Client: The target is bacterial 7,8-dihydroneopterin aldolase.

Target sequence: MDKIFIRELALRCIIGIYPEERREKQDIVINVEMHVDLRKAGRSDDLNDTVDYKSIKKAILKLVENSGFQLIESLAEKIADIALANEKVQQVVVTIDKPGALRFAKASAVEITRKRS

Starting minibinder: MSDEDMDAIKSFIRQALNASSEKSAIANMGFAFIVLNGDHSADTLRSIVEFGKEELNEKKKVKLGRLLKYWQGDPQFGEDASVLIKVLKKHRLI

Structure prediction before any mutation:
Amino acid sequence: MDKIFIRELALRCIIGIYPEERREKQDIVINVEMHVDLRKAGRSDDLNDTVDYKSIKKAILKLVENSGFQLIESLAEKIADIALANEKVQQVVVTIDKPGALRFAKASAVEITRKRS
Amino acid sequence: MSDEDMDAIKSFIRQALNASSEKSAIANMGFAFIVLNGDHSADTLRSIVEFGKEELNEKKKVKLGRLLKYWQGDPQFGEDASVLIKVLKKHRLI
């Protein structure tokens, strides 16, 4: 199936359980991979035939700005919900990287896959 | 409110009104509230009213009113829903 990506969305948010994490925003990197049939949009050149990924990005930005999740898994679930709210999106893969969270590693990360139910 | 934010609010309201299920309609209206982020300024409300005048037929007016009433009971978004109900009723858009 065809895909739309929001790649390397770099944001700062409150995330984690430790007291310093509750007080100071941390860098995260979000990747969103939406599985969508793009044939109609590609033929029509009509914005109404594709996924409005700018609006999805905006909702993600607002969610993250106002968030304070303990688990990056929980944040990933909410981001998946935003993408899947568009009925053209059949499946979404959400990856969240928390750079520098682990000594000797580039990042800790979660990746979830969710299908339209 | 930026033009980009308003475009996203409109997009989620359109998705709510065109949704195939009640669950999807409710979720999309909720995401419109997330983007709204409590902005009840006159310019923002005017833009939403203009959107309603341009895009709501009678069926969509009924559906939007029902969705806003659902969210009116929500602890997080109830105030947003109440503000929109008031302004949209004033203009006979719900």

Consultant: Every structure and binding outcome here comes from computation, with nothing measured.

Client: What does Q15F do in the binder's first helix?

Consultant: It is predicted to impair binding sharply. Gln15 hydrogen-bonds to the target's Asn86 and rests against it. Phenylalanine cannot make that bond and lies against the target's Asp52 instead, probably a poor partner for a nonpolar ring.

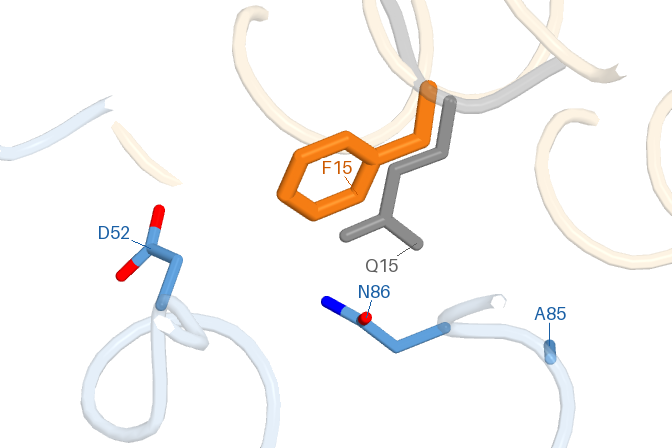
Q15F near target Asp52, Ala85 and Asn86, with the old side chain gray, the new one orange and target residues blue. These views use one predicted model apiece and draw its polar contacts as dashes; the discussion ignores those that don't recur across predictions.

Client: And S24D, in the second helix?

Consultant: Predicted binding stays about level. Ser24 hydrogen-bonds to the target's Glu87. Aspartate puts a like charge beside that glutamate but forms a salt bridge with the target's Arg116, so repulsion and attraction may cancel.

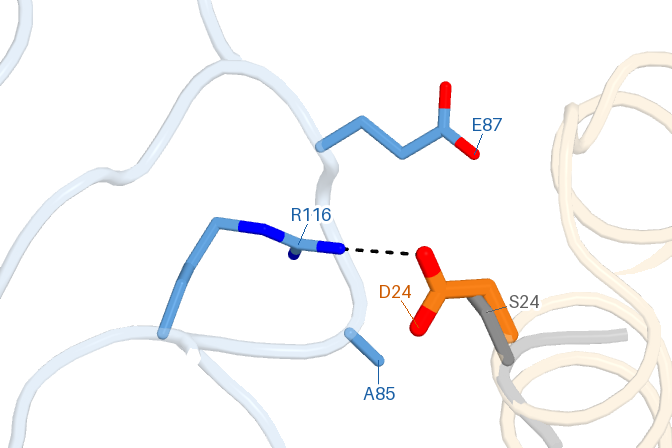
S24D with target Ala85, Glu87 and Arg116.

Client: How does D5E fare, near the start of the first helix?

Consultant: There is no clear predicted difference. Asp5 forms salt bridges with the target's Lys58 and Lys62. The longer glutamate touches both but bridges only to Lys62, and binder Glu4 stops packing against Lys58. The exact pairing of charges seems to matter little.

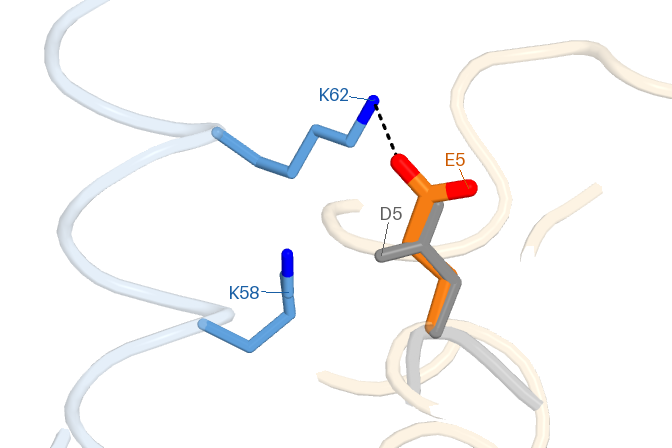
D5E beside target Lys58 and Lys62.

Client: What about N28W, in the second helix?

Consultant: That brings a large predicted loss. Asn28 sits against the target's Ala85 and hydrogen-bonds to its backbone. With tryptophan, the binder has no reliable modelled placement, so new contacts cannot be described. The bulky ring plausibly fails to fit where the small amide does.

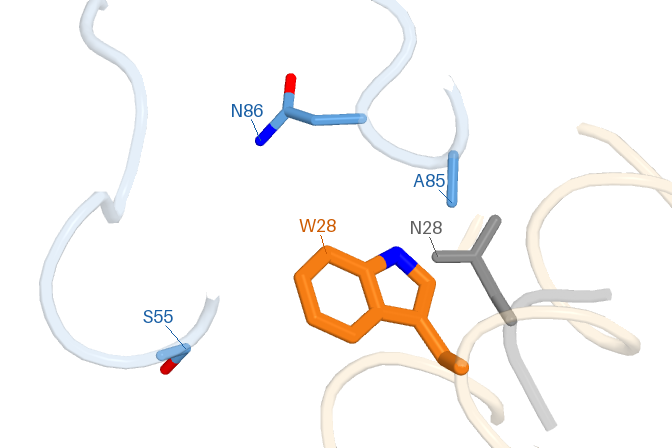
N28W with target Ser55, Ala85 and Asn86.

Client: What happens with F31K, a turn further along?

Consultant: Binding is predicted to suffer badly. Phe31 lies against the target's Asp81, Ile82 and Ala85, while the lysine design settles into no trustworthy arrangement. A long, charged side chain may be hard to accommodate beside nonpolar Ile82 and Ala85, even with an aspartate nearby.

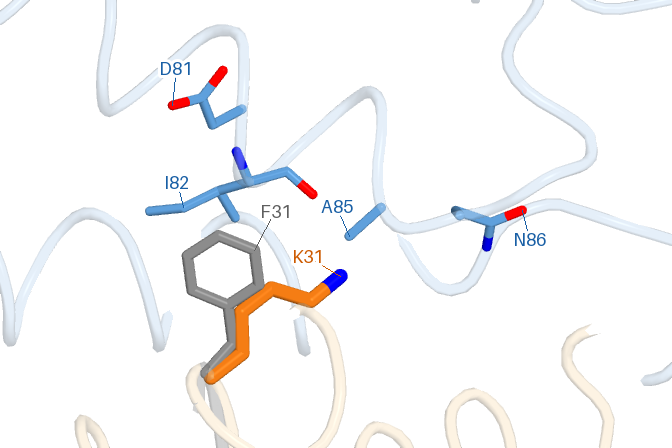
F31K laid onto the earlier design's pose, with target Asp81, Ile82, Ala85 and Asn86.

Client: What does A8L do in the first helix?

Consultant: It is predicted to impair binding severely. Ala8 tucks its methyl group against the target's Ser55 and Lys58. With leucine, how the binder docks becomes uncertain. My inference is that there is little spare room against this target helix.

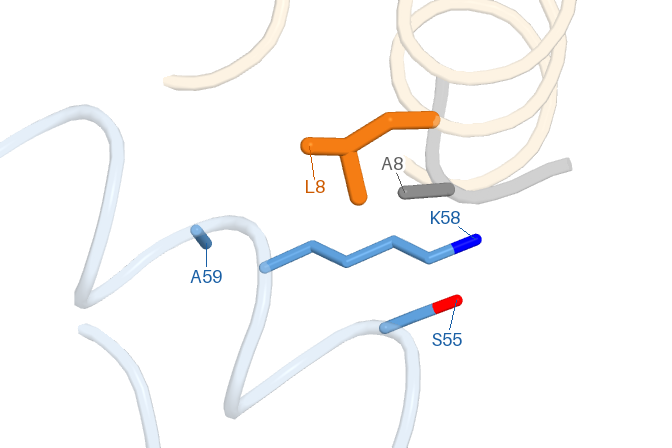
A8L facing target Ser55, Lys58 and Ala59.

Client: And A8V at the same position?

Consultant: This is also a large predicted loss. Valine still touches the target's Ser55 and Lys58, but other binder residues lose their packing: Phe12 against Ser55, Ile34 against Lys62 and Val35 against Lys58. Even modest extra bulk seems to wedge the surfaces apart.

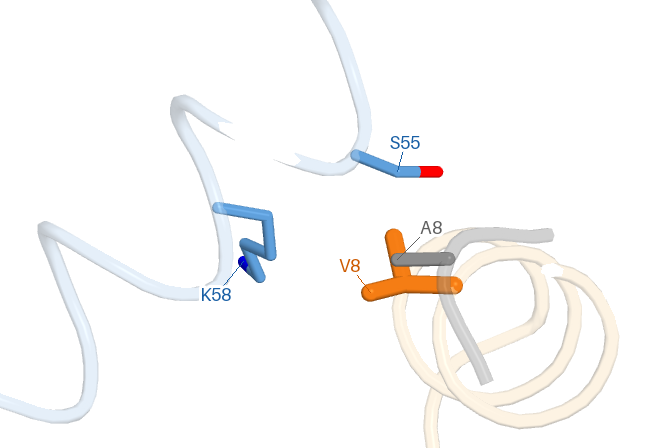
A8V beside target Ser55 and Lys58.

Client: What comes of I34L, late in the second helix?

Consultant: It is predicted to improve binding, and this design becomes the baseline. Ile34 packs only against the target's Lys62, whereas leucine also reaches Ala59 and Leu63. It branches farther from the backbone, which probably suits this nonpolar patch better. Elsewhere, binder Ser24 gains packing against target Glu87, while binder Glu4 loses its packing against target Lys58.

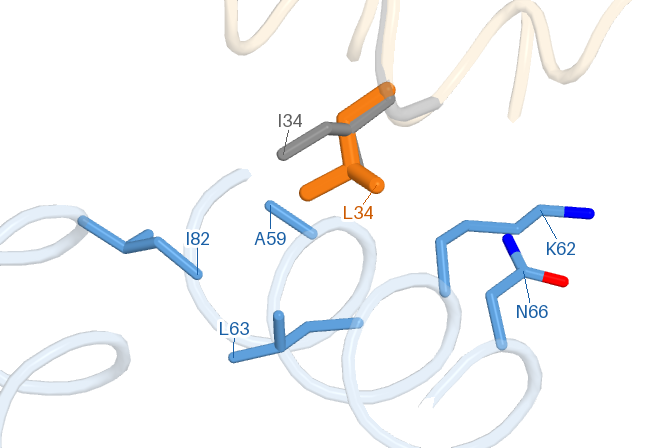
I34L among target Ala59, Lys62, Leu63, Asn66 and Ile82.

Client: From that baseline, what does L34A do?

Consultant: The prediction is a steep loss. Alanine only grazes the target's Lys62 and falls short of Ala59 and Leu63, and binder Ser24 stops packing against target Glu87. A methyl group appears too small to cover the patch.

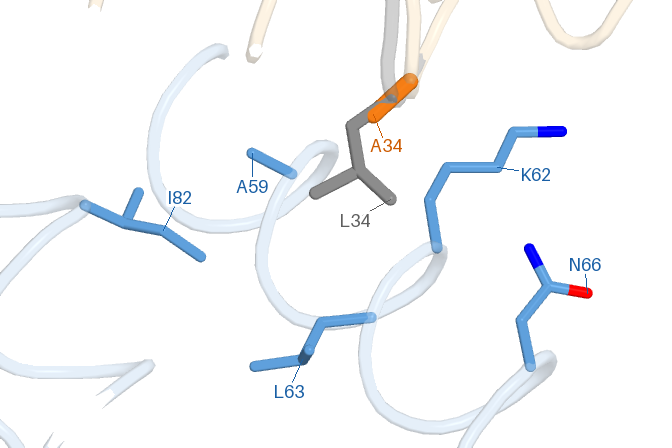
L34A with target Ala59, Lys62, Leu63, Asn66 and Ile82.

Client: How does A8L fare with Leu34 in place?

Consultant: Again it is predicted to impair binding heavily. Leu8 touches the target's Ala59 as well as Ser55 and Lys58. However, binder Asp5 loses its packing and salt bridge with Lys58, and binder Ser11 its hydrogen bond to target Asp52. The extra bulk apparently displaces useful neighbours.

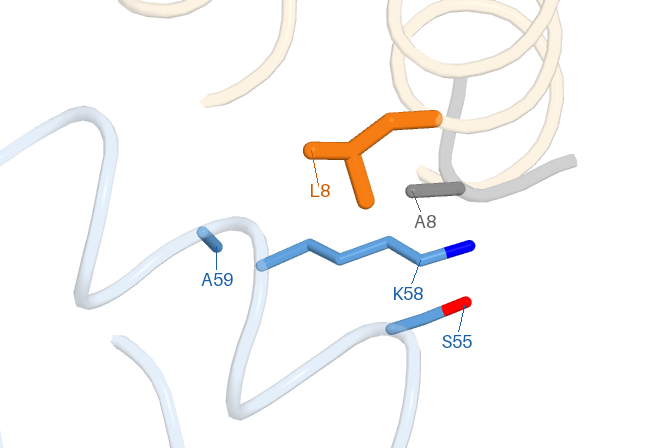
A8L in the Leu34 design, with target Ser55, Lys58 and Ala59.

Client: What about N37S, in the loop after the second helix?

Consultant: Predicted binding is essentially unchanged. Asn37 hydrogen-bonds to the target's Asn66, which the shorter serine hardly reaches. That bond seems to add little, perhaps because water can replace it. The baseline keeps Asn37.

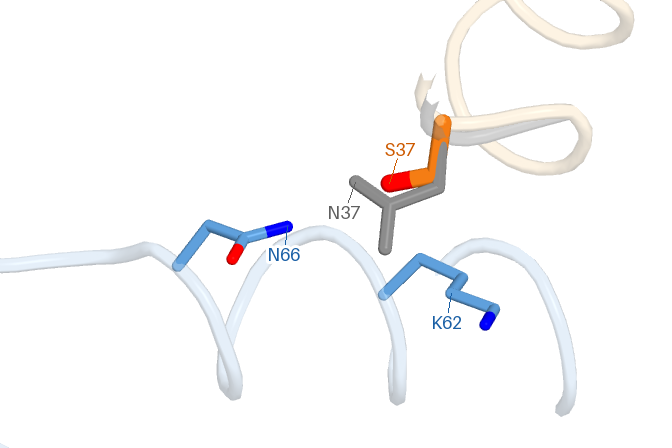
N37S near target Lys62 and Asn66.

Client: And L34R?

Consultant: A large loss is predicted. Arginine keeps contact with the target's Lys62 but gives up Ala59 and Leu63, probably because its charge suits neither the nonpolar patch nor the lysine. Binder Gln15 and Val35 also lose packing against target Asn86 and Ala59, respectively. New contacts from binder Glu4 to target Lys58, and from binder Ser21's backbone to target Glu87, do not compensate.

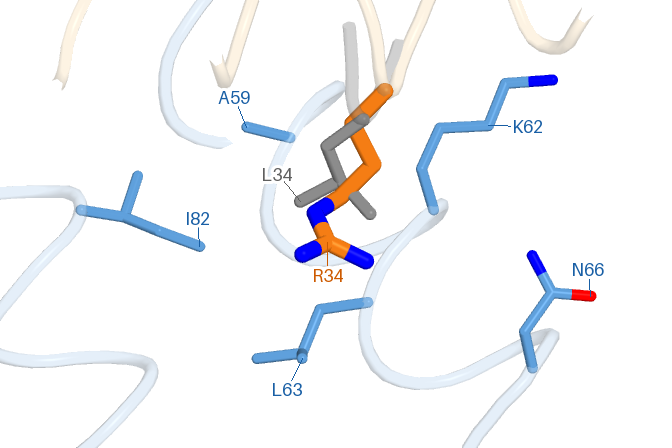
L34R with target Ala59, Lys62, Leu63, Asn66 and Ile82.

Client: What does D5G do?

Consultant: It leaves predicted binding about where it is. Glycine forfeits Asp5's salt bridges to the target's Lys58 and Lys62, and only brushes Lys58. Binder Glu4 loses its bridge too, and binder Ser11 and Ser24 shed some contact. Taken with D5E, this suggests these charge pairs are dispensable.

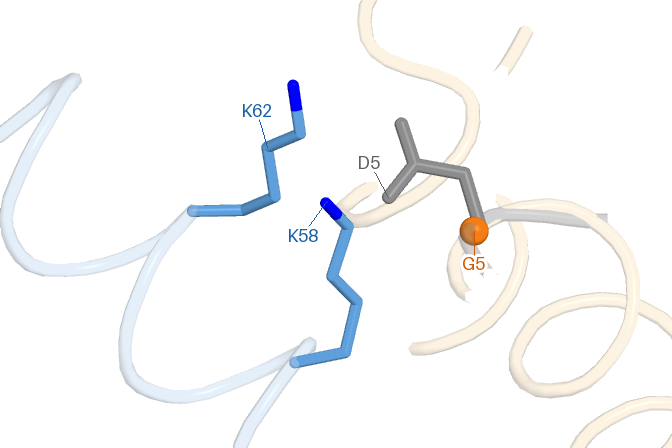
D5G beside target Lys58 and Lys62.

Client: How about Q76K, in a later binder loop?

Consultant: The prediction hardly moves. Neither glutamine nor lysine makes lasting contact with the target, so the added charge has no evident partner there.

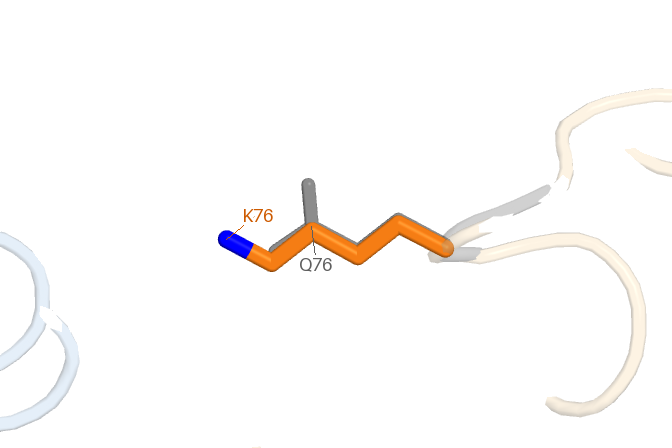
Q76K, with no target residue close enough to draw.

Client: What happens with S11P, within the first helix?

Consultant: It is predicted to impair binding. In the baseline, Ser11 hydrogen-bonds to the target's Asp52 and Ser55, while proline merely rests against them. Binder Glu4 loses its bridge to target Lys58 and binder Ser24 its packing against target Glu87, though binder Asn37 gains contact with target Lys62. The missing hydroxyl could be responsible, as could proline's tendency to distort helices.

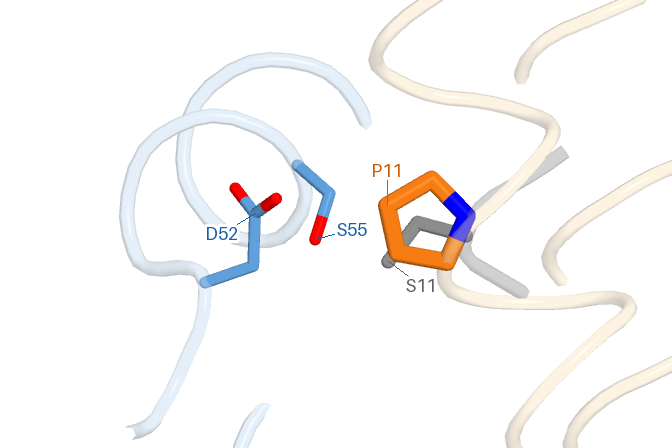
S11P against target Asp52 and Ser55.

Client: And S20A, in the loop between the first two helices?

Consultant: That design is predicted to bind about as well as the baseline. Ser20 hydrogen-bonds to the target's Glu87 through both side chain and backbone. Alanine keeps the backbone bond, and binder Ser21 adds one of its own, which may offset the lost hydroxyl.

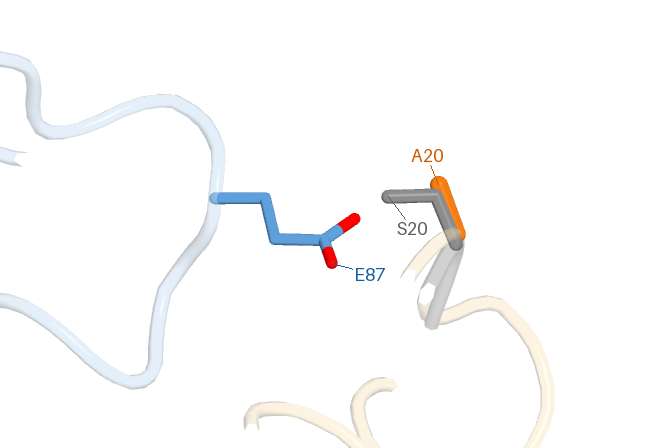
S20A next to target Glu87.

Client: What does F31N do?

Consultant: It gives a predicted gain and becomes the baseline, keeping Leu34. Asparagine gives up the ring's contacts with the target's Asp81 and Ala85, but stays against Ile82 and hydrogen-bonds to its backbone. Unlike lysine, it is short and neutral, and it may let the helix settle closer.

Binder Ala27 now meets target Ala85, binder Lys23 bonds to target Ser117, and binder Ser21's backbone bonds to target Glu87. In exchange, binder Ser11 loses its bond to target Ser55, and binder Gln15 and Leu34 stop packing against target Asn86 and Ala59, respectively. The gain may reflect this whole rearrangement.

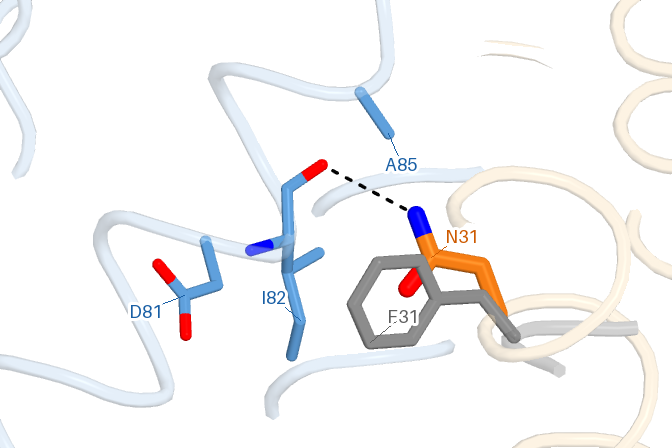
F31N with target Asp81, Ile82 and Ala85.

Client: What about K23S, early in the second helix?

Consultant: The predicted effect is neutral. Serine loses Lys23's hydrogen bond to the target's Ser117 and finds no stable replacement. That bond, at the very end of the target chain, seems to contribute little, and the baseline keeps Lys23.

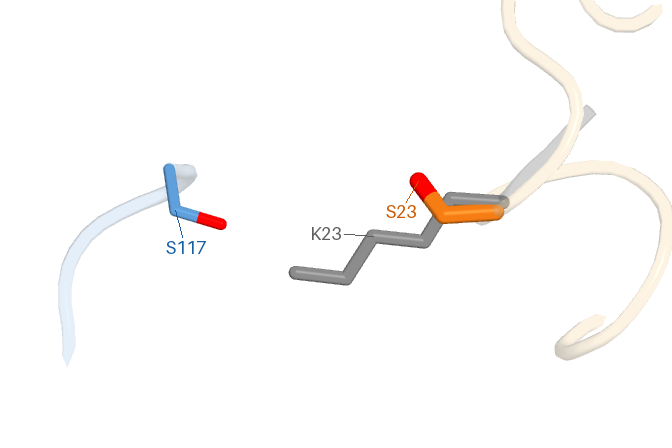
K23S near target Ser117.

Client: Which design is best overall?

Consultant: The one carrying I34L and F31N. It is predicted to bind far better than the starting design, with a confidently modelled interface.

Final sequence: MSDEDMDAIKSFIRQALNASSEKSAIANMGNAFLVLNGDHSADTLRSIVEFGKEELNEKKKVKLGRLLKYWQGDPQFGEDASVLIKVLKKHRLI

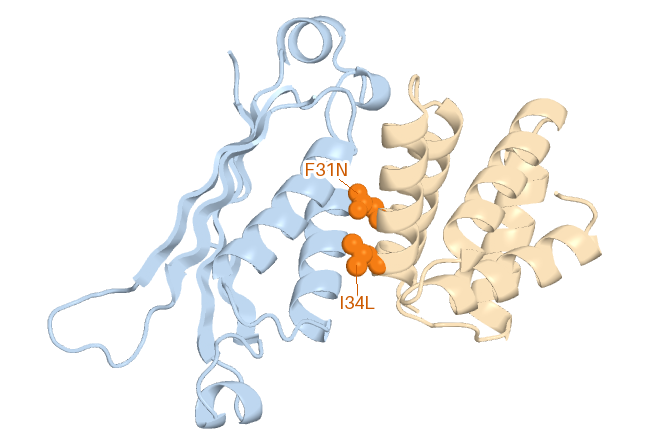
The final complex, with the target pale blue, the binder pale orange and side chains that differ from the start as orange spheres.

Client: So what does this target want from a binder?

Consultant: The predictions favor a close fit along the binder's first two helices. Position 34 does best with leucine, which in the final design lies against the target's Leu63 and Ile82. Position 8 favors a small side chain, alanine, against target Ser55 and Lys58. Binder Phe12 and Val35 pack nearby, though neither is varied.

The predictions also favor neutral polar side chains with hydrogen-bond partners. Binder Asn31 and Asn28 reach the target backbone at Ile82 and Ala85, binder Gln15 pairs with target Asn86, and binder Ser11 with target Asp52. Binder positions 5, 20, 23, 24, 37 and 76 tolerate the changes tried, without a predicted gain.

In the binder, the predictions argue against extra bulk at 8, large rings at 15 or 28, proline at 11, lysine at 31, and a very small or positively charged side chain at 34.